Q: Which surface of the target does this binder cover? The target is a DUF4214 domain-containing protein from Acinetobacter, possibly just one domain of it, and the binder is an 80-residue minibinder.

Target sequence: MTTLINIPKMLQYWGTPFVTILYRCFLNREPDPEGLKYYLGRLEQGIDRLTIIEQMLKSAETKLHFNQKDLTLIRLDVQRLKALSISGYLPVVRLFSTSMPKNQRILMNRLTELQFKLESNDIPKREHFLSTHSISFEKLKLVRNKNIKSLPLATATLNDKEQKLFNEIIKQL

Starting binder: MLEELFRRILKLARELKAKFKDNPDSPEYQIVVDVFAAAAAAFFSFKSSSGSGASEEEREELKENLEDVIEDFEELLELI

Here is the predicted structure of the unmutated complex.
């Protein structure tokens, strides 16, 4: 049975809610005070949330909670989101932390911490983020169809062999 | 150099496709397809804009992303 985490859903959160979700999803526990301080500090420095998720995925404690295949698949999903952010291709899918300027990420984290201090909200449990498929699959499918229409024009830079392989793989979408 | 990385991704995606030929609807293979499509979009978007002065930071970010995809595709091939 494959256990996957819905990374796009995690990316709807900032500040303390994000760090709490990070621990619940990957370590199946609440953050300890030192861990919370550490990751909030990284967020305050403007480190993007995908980078923080990558850091957590590499931790020894996370490896105790997931088999190696599932971790590899989750890392691949993070790489997908980073690539989509780099491309600027998905105007219909909200660009996640890697495309947002650093000062805006810092602002979002500070505003969230103020809101969290003023109003203690329930942070979703691990089950909220479990998925056998990415929640953005339908949106990604739309992007792949749009990419396919654009990519035949753009693939003029590929040699004939590479273009044929690319076209074959895209047809399986 | 980026072209070489993308060609490596193409080769690995083909190998993964062959590994999933009996299970083309699996969630695992769908992730592979989605990752390849995203990497391709990033690579070709960068090539289209490279004549307009894409920054060294953008080039390095794409390079790191493609290298990570290669590493994870290679690891997935070993695990399946």
């Amino acid at each position: 049975m494959t256990t996957l985490i819905n990374i796009p859903k995690m990316l709807q959160y900032w500040g303390t809610p994000f760090v709490t979700i990070l621990y619940r999803c990957f370590l199946n526990r609440e953050p300890d005070p030192e861990g919370l301080k550490y990751y909030l500090g990284r967020l305050e420095q403007g480190i993007d949330r995908l980078t923080i998720i990558e850091q957590m995925l590499k931790s020894a404690e996370t490896k105790l909670h997931f088999n190696q295949k599932d971790l590899t698949l989750i890392r691949l999903d993070v790489q997908r989101l980073k690539a989509l952010s780099i491309s600027g291709y998905l105007p219909v899918v909200r660009l996640f932390s890697t495309s947002m300027p650093k000062n805006q990420r810092i602002l979002m984290n500070r505003l969230t911490e103020l809101q969290f201090k003023l109003e203690s909200n329930d942070i979703p449990k691990r089950e909220h983020f479990l998925s056998t498929h990415s929640i953005s699959f339908e949106k990604l499918k739309l992007v792949r169809n749009k990419n396919i229409k654009s990519l035949p024009l753009a693939t003029a830079t590929l040699n004939d062999k590479e273009q044929k392989l690319f076209n074959e793989i895209i047809k399986q979408l | 150099m980026l072209e070489e990385l993308f060609r490596r991704i193409l080769k690995l995606a083909r190998e993964l496709k062959a590994k999933f030929k009996d299970n083309p609807d699996s969630p695992e293979y769908q992730i592979v397809v989605d990752v390849f499509a995203a990497a391709a979009a990033a690579f070709f978007s960068f090539k289209s804009s490279s004549g307009s002065g894409a920054s060294e930071e953008e080039r390095e970010e794409l390079k790191e992303n493609l290298e990570d995809v290669i590493e994870d595709f290679e690891e997935l091939l070993e695990l399946i």

A: Mainly the target's helical stretch from Q68 to S87, where hydrophobic L73, L76, A83 and I86 lie among charged K69, R75 and R80. The binder's second and third helices rest there, and the second also reaches target F166, I169 and I170. All structures and binding effects here are model predictions, not experimental findings.

Q: Each design is made from the best so far, the incumbent, and compared with it. Is the binder's E28N variant predicted to bind less well?

A: Yes, far weaker binding is predicted. E28, in the second helix, hydrogen-bonds to target T2, forms a salt bridge with K69 and rests against L73. Asparagine is shorter and neutral, so it probably cannot replace that anchor, though the mutant has no reliable pose to inspect. The starting design stays.

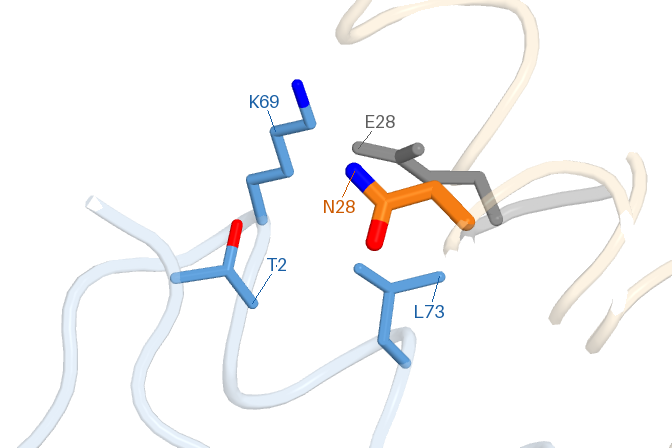
E28N near target T2, K69 and L73, with the old side chain gray, the new one orange and target residues blue. In every panel, a dashed line is a polar contact in that particular model; the discussion ignores those that don't recur across predictions.

Q: After E61T, is the binder expected to bind more or less avidly?

A: Much less avidly, the prediction says. E61, in the third helix, lies against target I86, and with threonine the binder cannot be placed confidently. A short, beta-branched residue may cover I86 poorly and suit the helix less, but one contact hardly explains so large a drop.

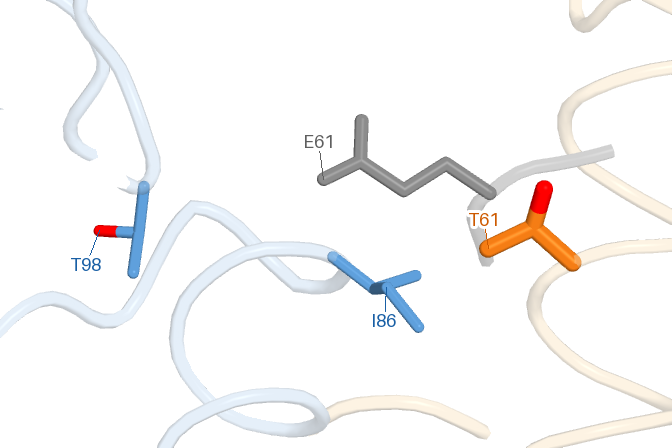
E61T with target I86 and T98.

Q: Can you tell me whether V35I damages the interface?

A: Yes, predicted binding suffers badly. V35, in the second helix, sits against target L76. Isoleucine adds just one carbon, yet no dependable pose emerges, which suggests a tight fit with no spare room.

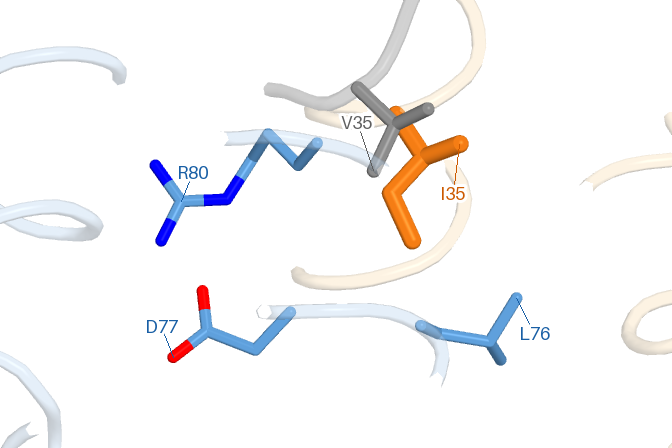
V35I with target L76, D77 and R80.

Q: Is K17N expected to bind less well than the incumbent?

A: No, comparable binding is expected. K17, in the first helix, only grazes target Q172, and asparagine makes no lasting contact, so little seems to be at stake. The mutation is not kept.

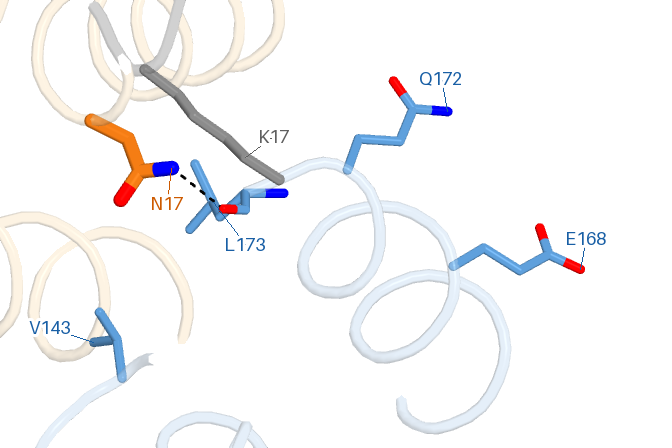
K17N with target V143, E168, Q172 and L173.

Q: Is predicted binding more or less avid after D34Q?

A: Far less avid, as modelled. D34, in the second helix, forms a salt bridge with target R144, whereas glutamine lies against I135 and L140. Either the lost charge or the longer side chain could be responsible; this design cannot separate them.

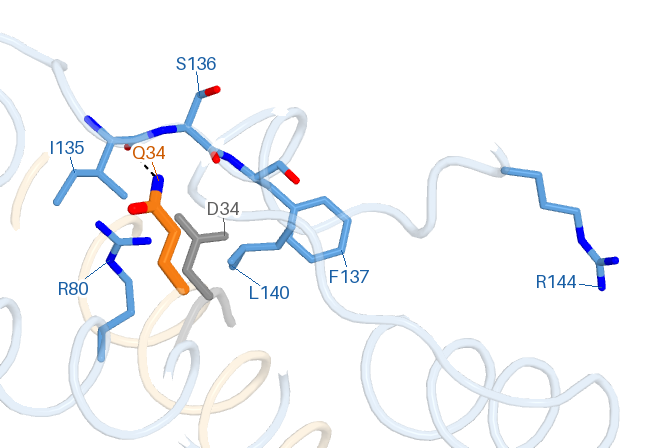
D34Q with target R80, I135, S136, F137, L140 and R144.

Q: Do F6M, R7E and A42K together damage the interface?

A: Yes, binding is predicted to suffer, and the pose shifts. Positions 6 and 7, in the first helix, previously had no stable contact; now M6 meets target L165 and I169, and E7 meets L165. In the second helix, A42 touched target A83 and I86, while lysine keeps only A83.

Binder L10 gains target E168 and I169, but binder E3 approaches the like-charged E162. Binder I31 also leaves target L4 and L73, and binder A38 leaves R80. The trade looks unfavorable, though no single mutation can be blamed.

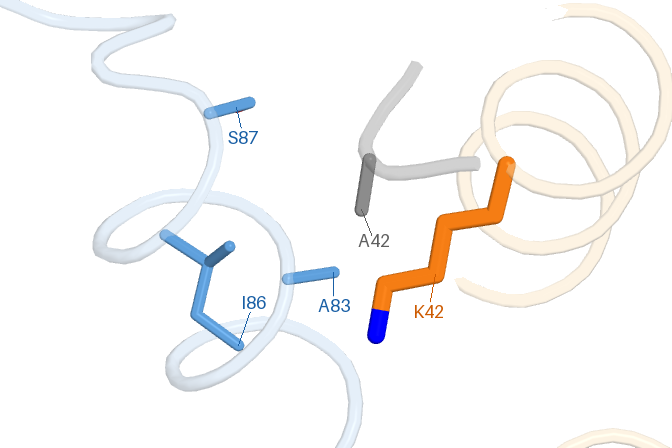
A42K with target A83, I86 and S87.

Q: Is weaker binding predicted for R7H, E28A and I80D combined?

A: Yes, much weaker binding is predicted, with no trustworthy pose. Binder R7 had no regular partner, and I80, at the binder's tail, only brushed target K69. Alanine at 28 cannot supply glutamate's bonds to target T2 and K69. That makes it a plausible culprit, given E28N, but the other mutations may contribute.

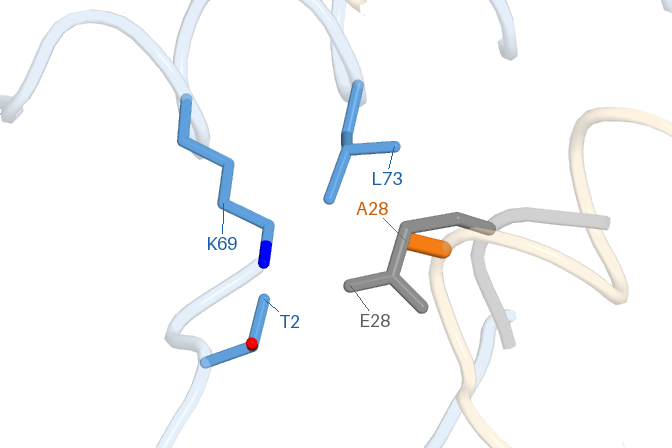
E28A with target T2, K69 and L73.

Q: After E28N, A37I and D72E, is the binder expected to hold on more or less avidly?

A: Far less avidly, by prediction, and again the pose is uncertain. A37, in the second helix, had no consistent contact. D72, in the third, paired with target R75 and touched L76. Since E28N alone already causes a large predicted loss, this says little about the other mutations.

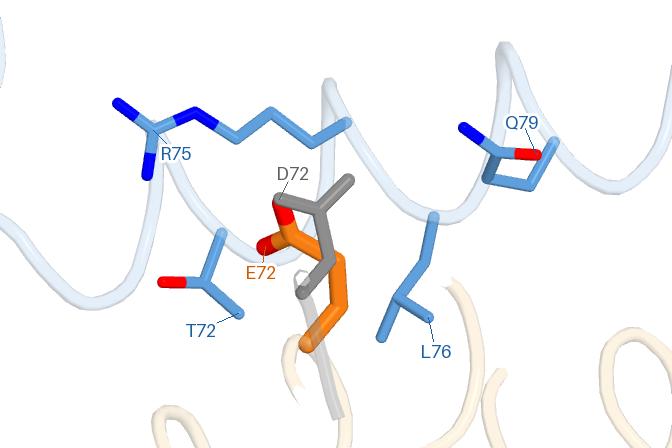
D72E with target T72, R75, L76 and Q79.

Q: Does E75K harm the interface?

A: Yes, modelled binding suffers severely. E75, in the third helix, hydrogen-bonds to target Q68 and T72 and forms a salt bridge with R75. Lysine loses these and puts a positive charge beside that arginine, so repulsion is a reasonable explanation. Binder A42 also loses target I86, and binder L79 loses K69. The starting design remains the incumbent.

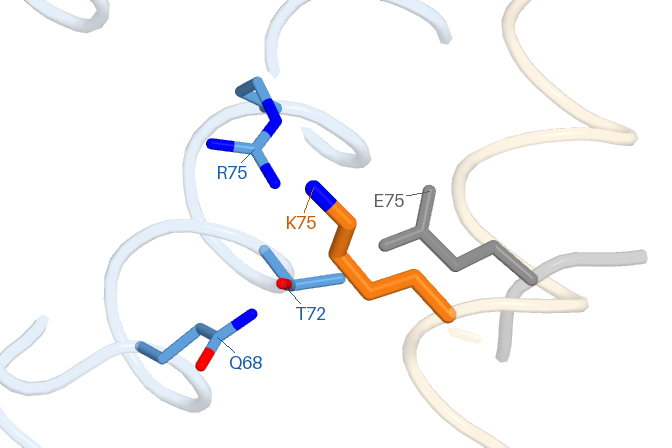
E75K with target Q68, T72 and R75.

Q: Is the F44Y variant expected to bind less well?

A: No, better binding is expected. F44, in the second helix, lay against target L158. Tyrosine instead sits against I169 and Q172 and hydrogen-bonds to Q172. It keeps an aromatic ring for hydrophobic contact and adds a hydroxyl, which plausibly suits this partly polar patch. This design becomes the incumbent.

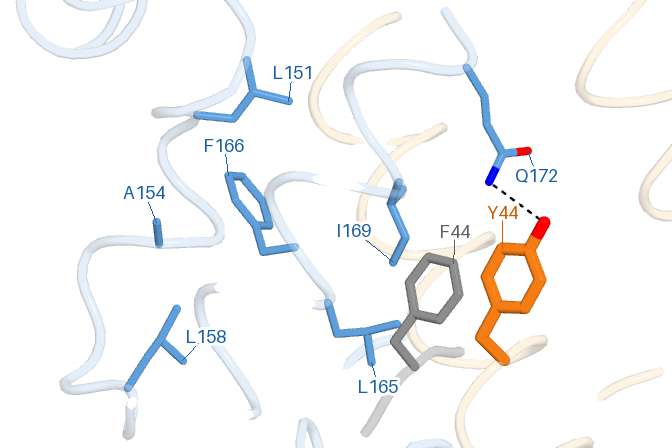
F44Y with target L151, A154, L158, L165, F166, I169 and Q172.

Q: With D34N, A40G and D72L added, is predicted binding more or less avid?

A: More avid, the model suggests. Binder D72 had a salt bridge with target R75 and touched L76; leucine nestles against T72, R75 and L76. An arginine's stem is hydrophobic, so it can serve as a packing surface. In the second helix, G40 retains only a trace of alanine's contact with target I169, while binder V33 and A37 gain I170, perhaps because the helix can settle closer. Binder E75 loses its salt bridge with R75.

In the incumbent's pose, D34 merely skims target R80, as does N34. Losing that charge seems tolerable here, so the trouble with D34Q may have been length or the earlier pose. No mutation can be credited alone, and all are carried forward in the new incumbent.

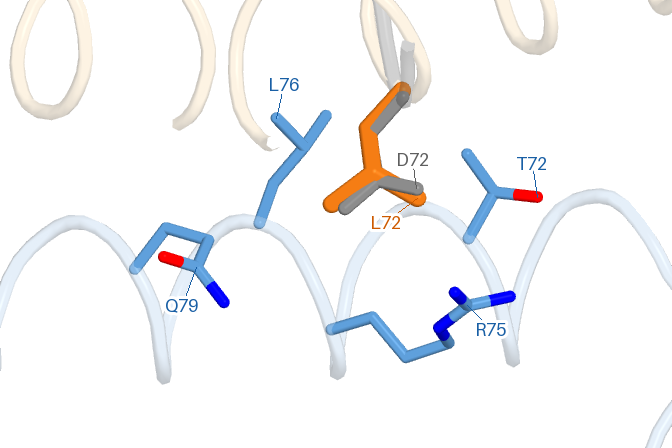
D72L with target T72, R75, L76 and Q79.

Q: Can you say whether E3Y damages the interface?

A: No, binding is predicted to hold. Neither glutamate nor tyrosine at this first-helix position stays in touch with the target. The incumbent is unchanged.

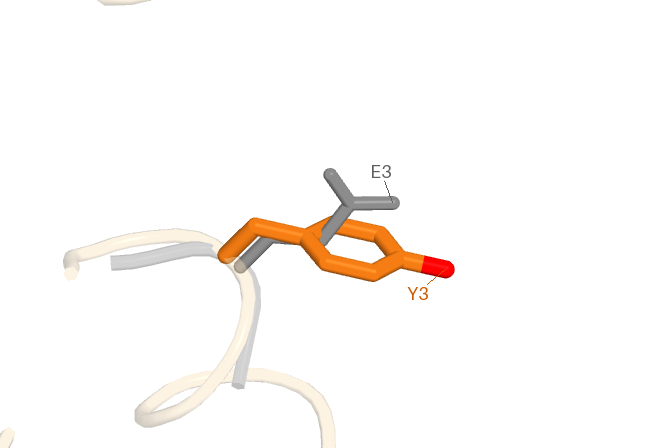
E3Y, with no target residue near enough to be drawn.

Q: Is L79E predicted to bind less well than the incumbent?

A: No, comparable binding is predicted. Binder L79, late in the third helix, rests on target Q68 and K69. Glutamate keeps those contacts and adds a hydrogen bond to T72. Meanwhile, binder E75 lets go of target Q68 and T72 and regains its salt bridge with R75. The exchanges appear to cancel, and the mutation is not kept.

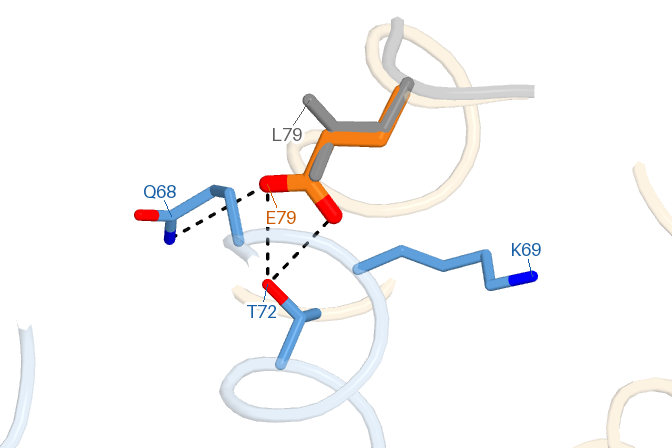
L79E with target Q68, K69 and T72.

Q: After F36Y, is the binder expected to bind more or less avidly?

A: Apparently neither; predicted binding looks unchanged. F36, in the second helix, lies against target I169 and L173. Tyrosine does too, and hydrogen-bonds to the I169 backbone, while binder L10 gains target L173 and Y44 gains L165. The new bond may only repay the cost of taking a hydroxyl out of water. F36 stays.

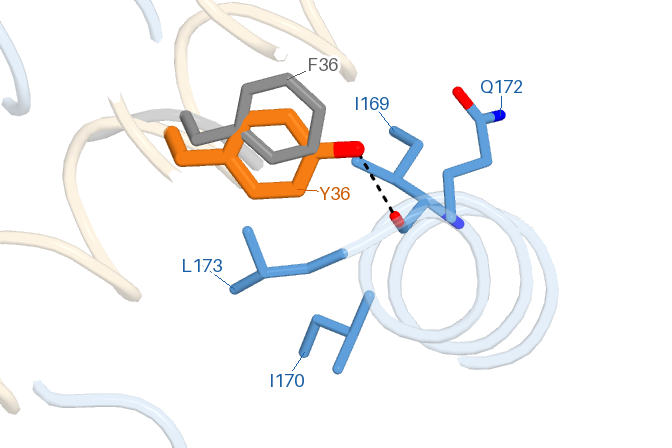
F36Y with target I169, I170, Q172 and L173.

Q: Does S45I hurt the interface?

A: No, modelled binding holds. S45, in the second helix, touches target S87, whereas isoleucine reaches Y89 and L165. Those hydrophobic partners bring no clear predicted gain, and the contacts do not show why. Serine stays.

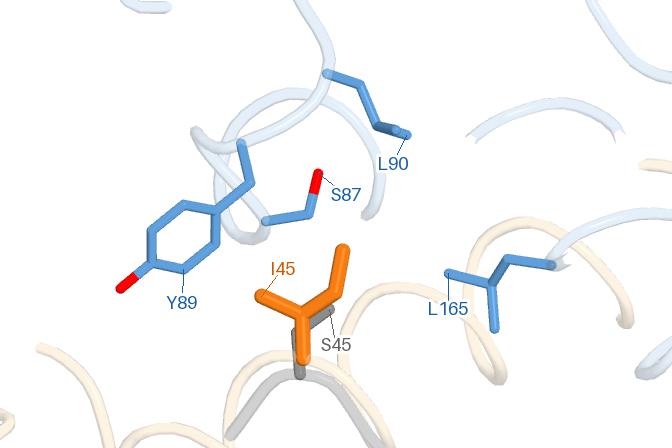
S45I with target S87, Y89, L90 and L165.

Q: Is a design combining A38S, A42M and I80V expected to bind less well?

A: Yes, weaker binding is expected. Binder S38 keeps alanine's contacts with target R80 and L84, M42 adds S87 to A83 and I86, and V80 still touches K69. Since these partners are retained, the contacts do not explain the decline. A hydroxyl beside L84 or crowding at position 42 might, but neither is isolated.

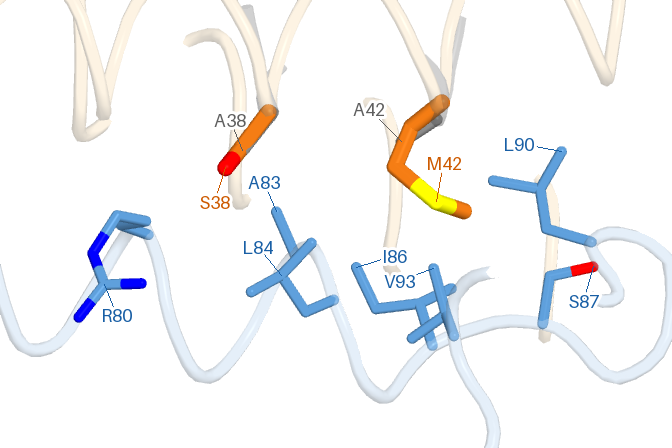
A38S and A42M with target R80, A83, L84, I86, S87, L90 and V93.

Q: Which design is best overall?

A: The one carrying F44Y, D34N, A40G and D72L. It is predicted to bind better than the start, with a confidently modelled interface.

Final binder: MLEELFRRILKLARELKAKFKDNPDSPEYQIVVNVFAAAGAAFYSFKSSSGSGASEEEREELKENLEDVIELFEELLELI

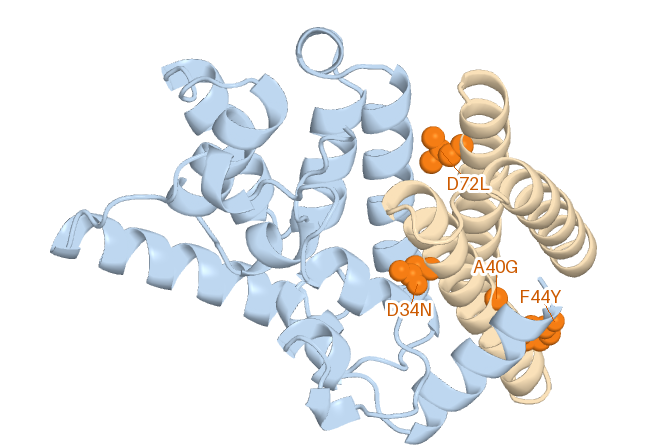
The whole final complex, with the target pale blue, the binder pale orange and side chains that differ from the start as orange spheres.

Q: What does this target want from a binder?

A: The predictions favor a closely fitted hydrophobic center with well-placed polar groups around it. Binder I31, V35, L72, F73 and L76 cover target L73 and L76, with valine preferred to isoleucine at 35. Binder V33, F36, A37 and Y44 cover the patch from target F166 to L173. Tyrosine at 44, bonding to Q172, is the only predicted gain traced to a single mutation; N34, G40 and L72 are favored as a set.

The predictions also favor glutamate at binder 28 for target T2 and K69, at 61 against I86, and at 75 near Q68, T72 and R75. Binder N65 hydrogen-bonds to target Q79, though no design tests it. Positions 3, 17, 36, 45 and 79 tolerate the substitutions tried.

The predictions disfavor a short neutral residue at 28, threonine at 61, a positive charge facing target R75, glutamine at 34 in the starting design and, more tentatively, the larger residues tried in place of alanine at 38 and 42.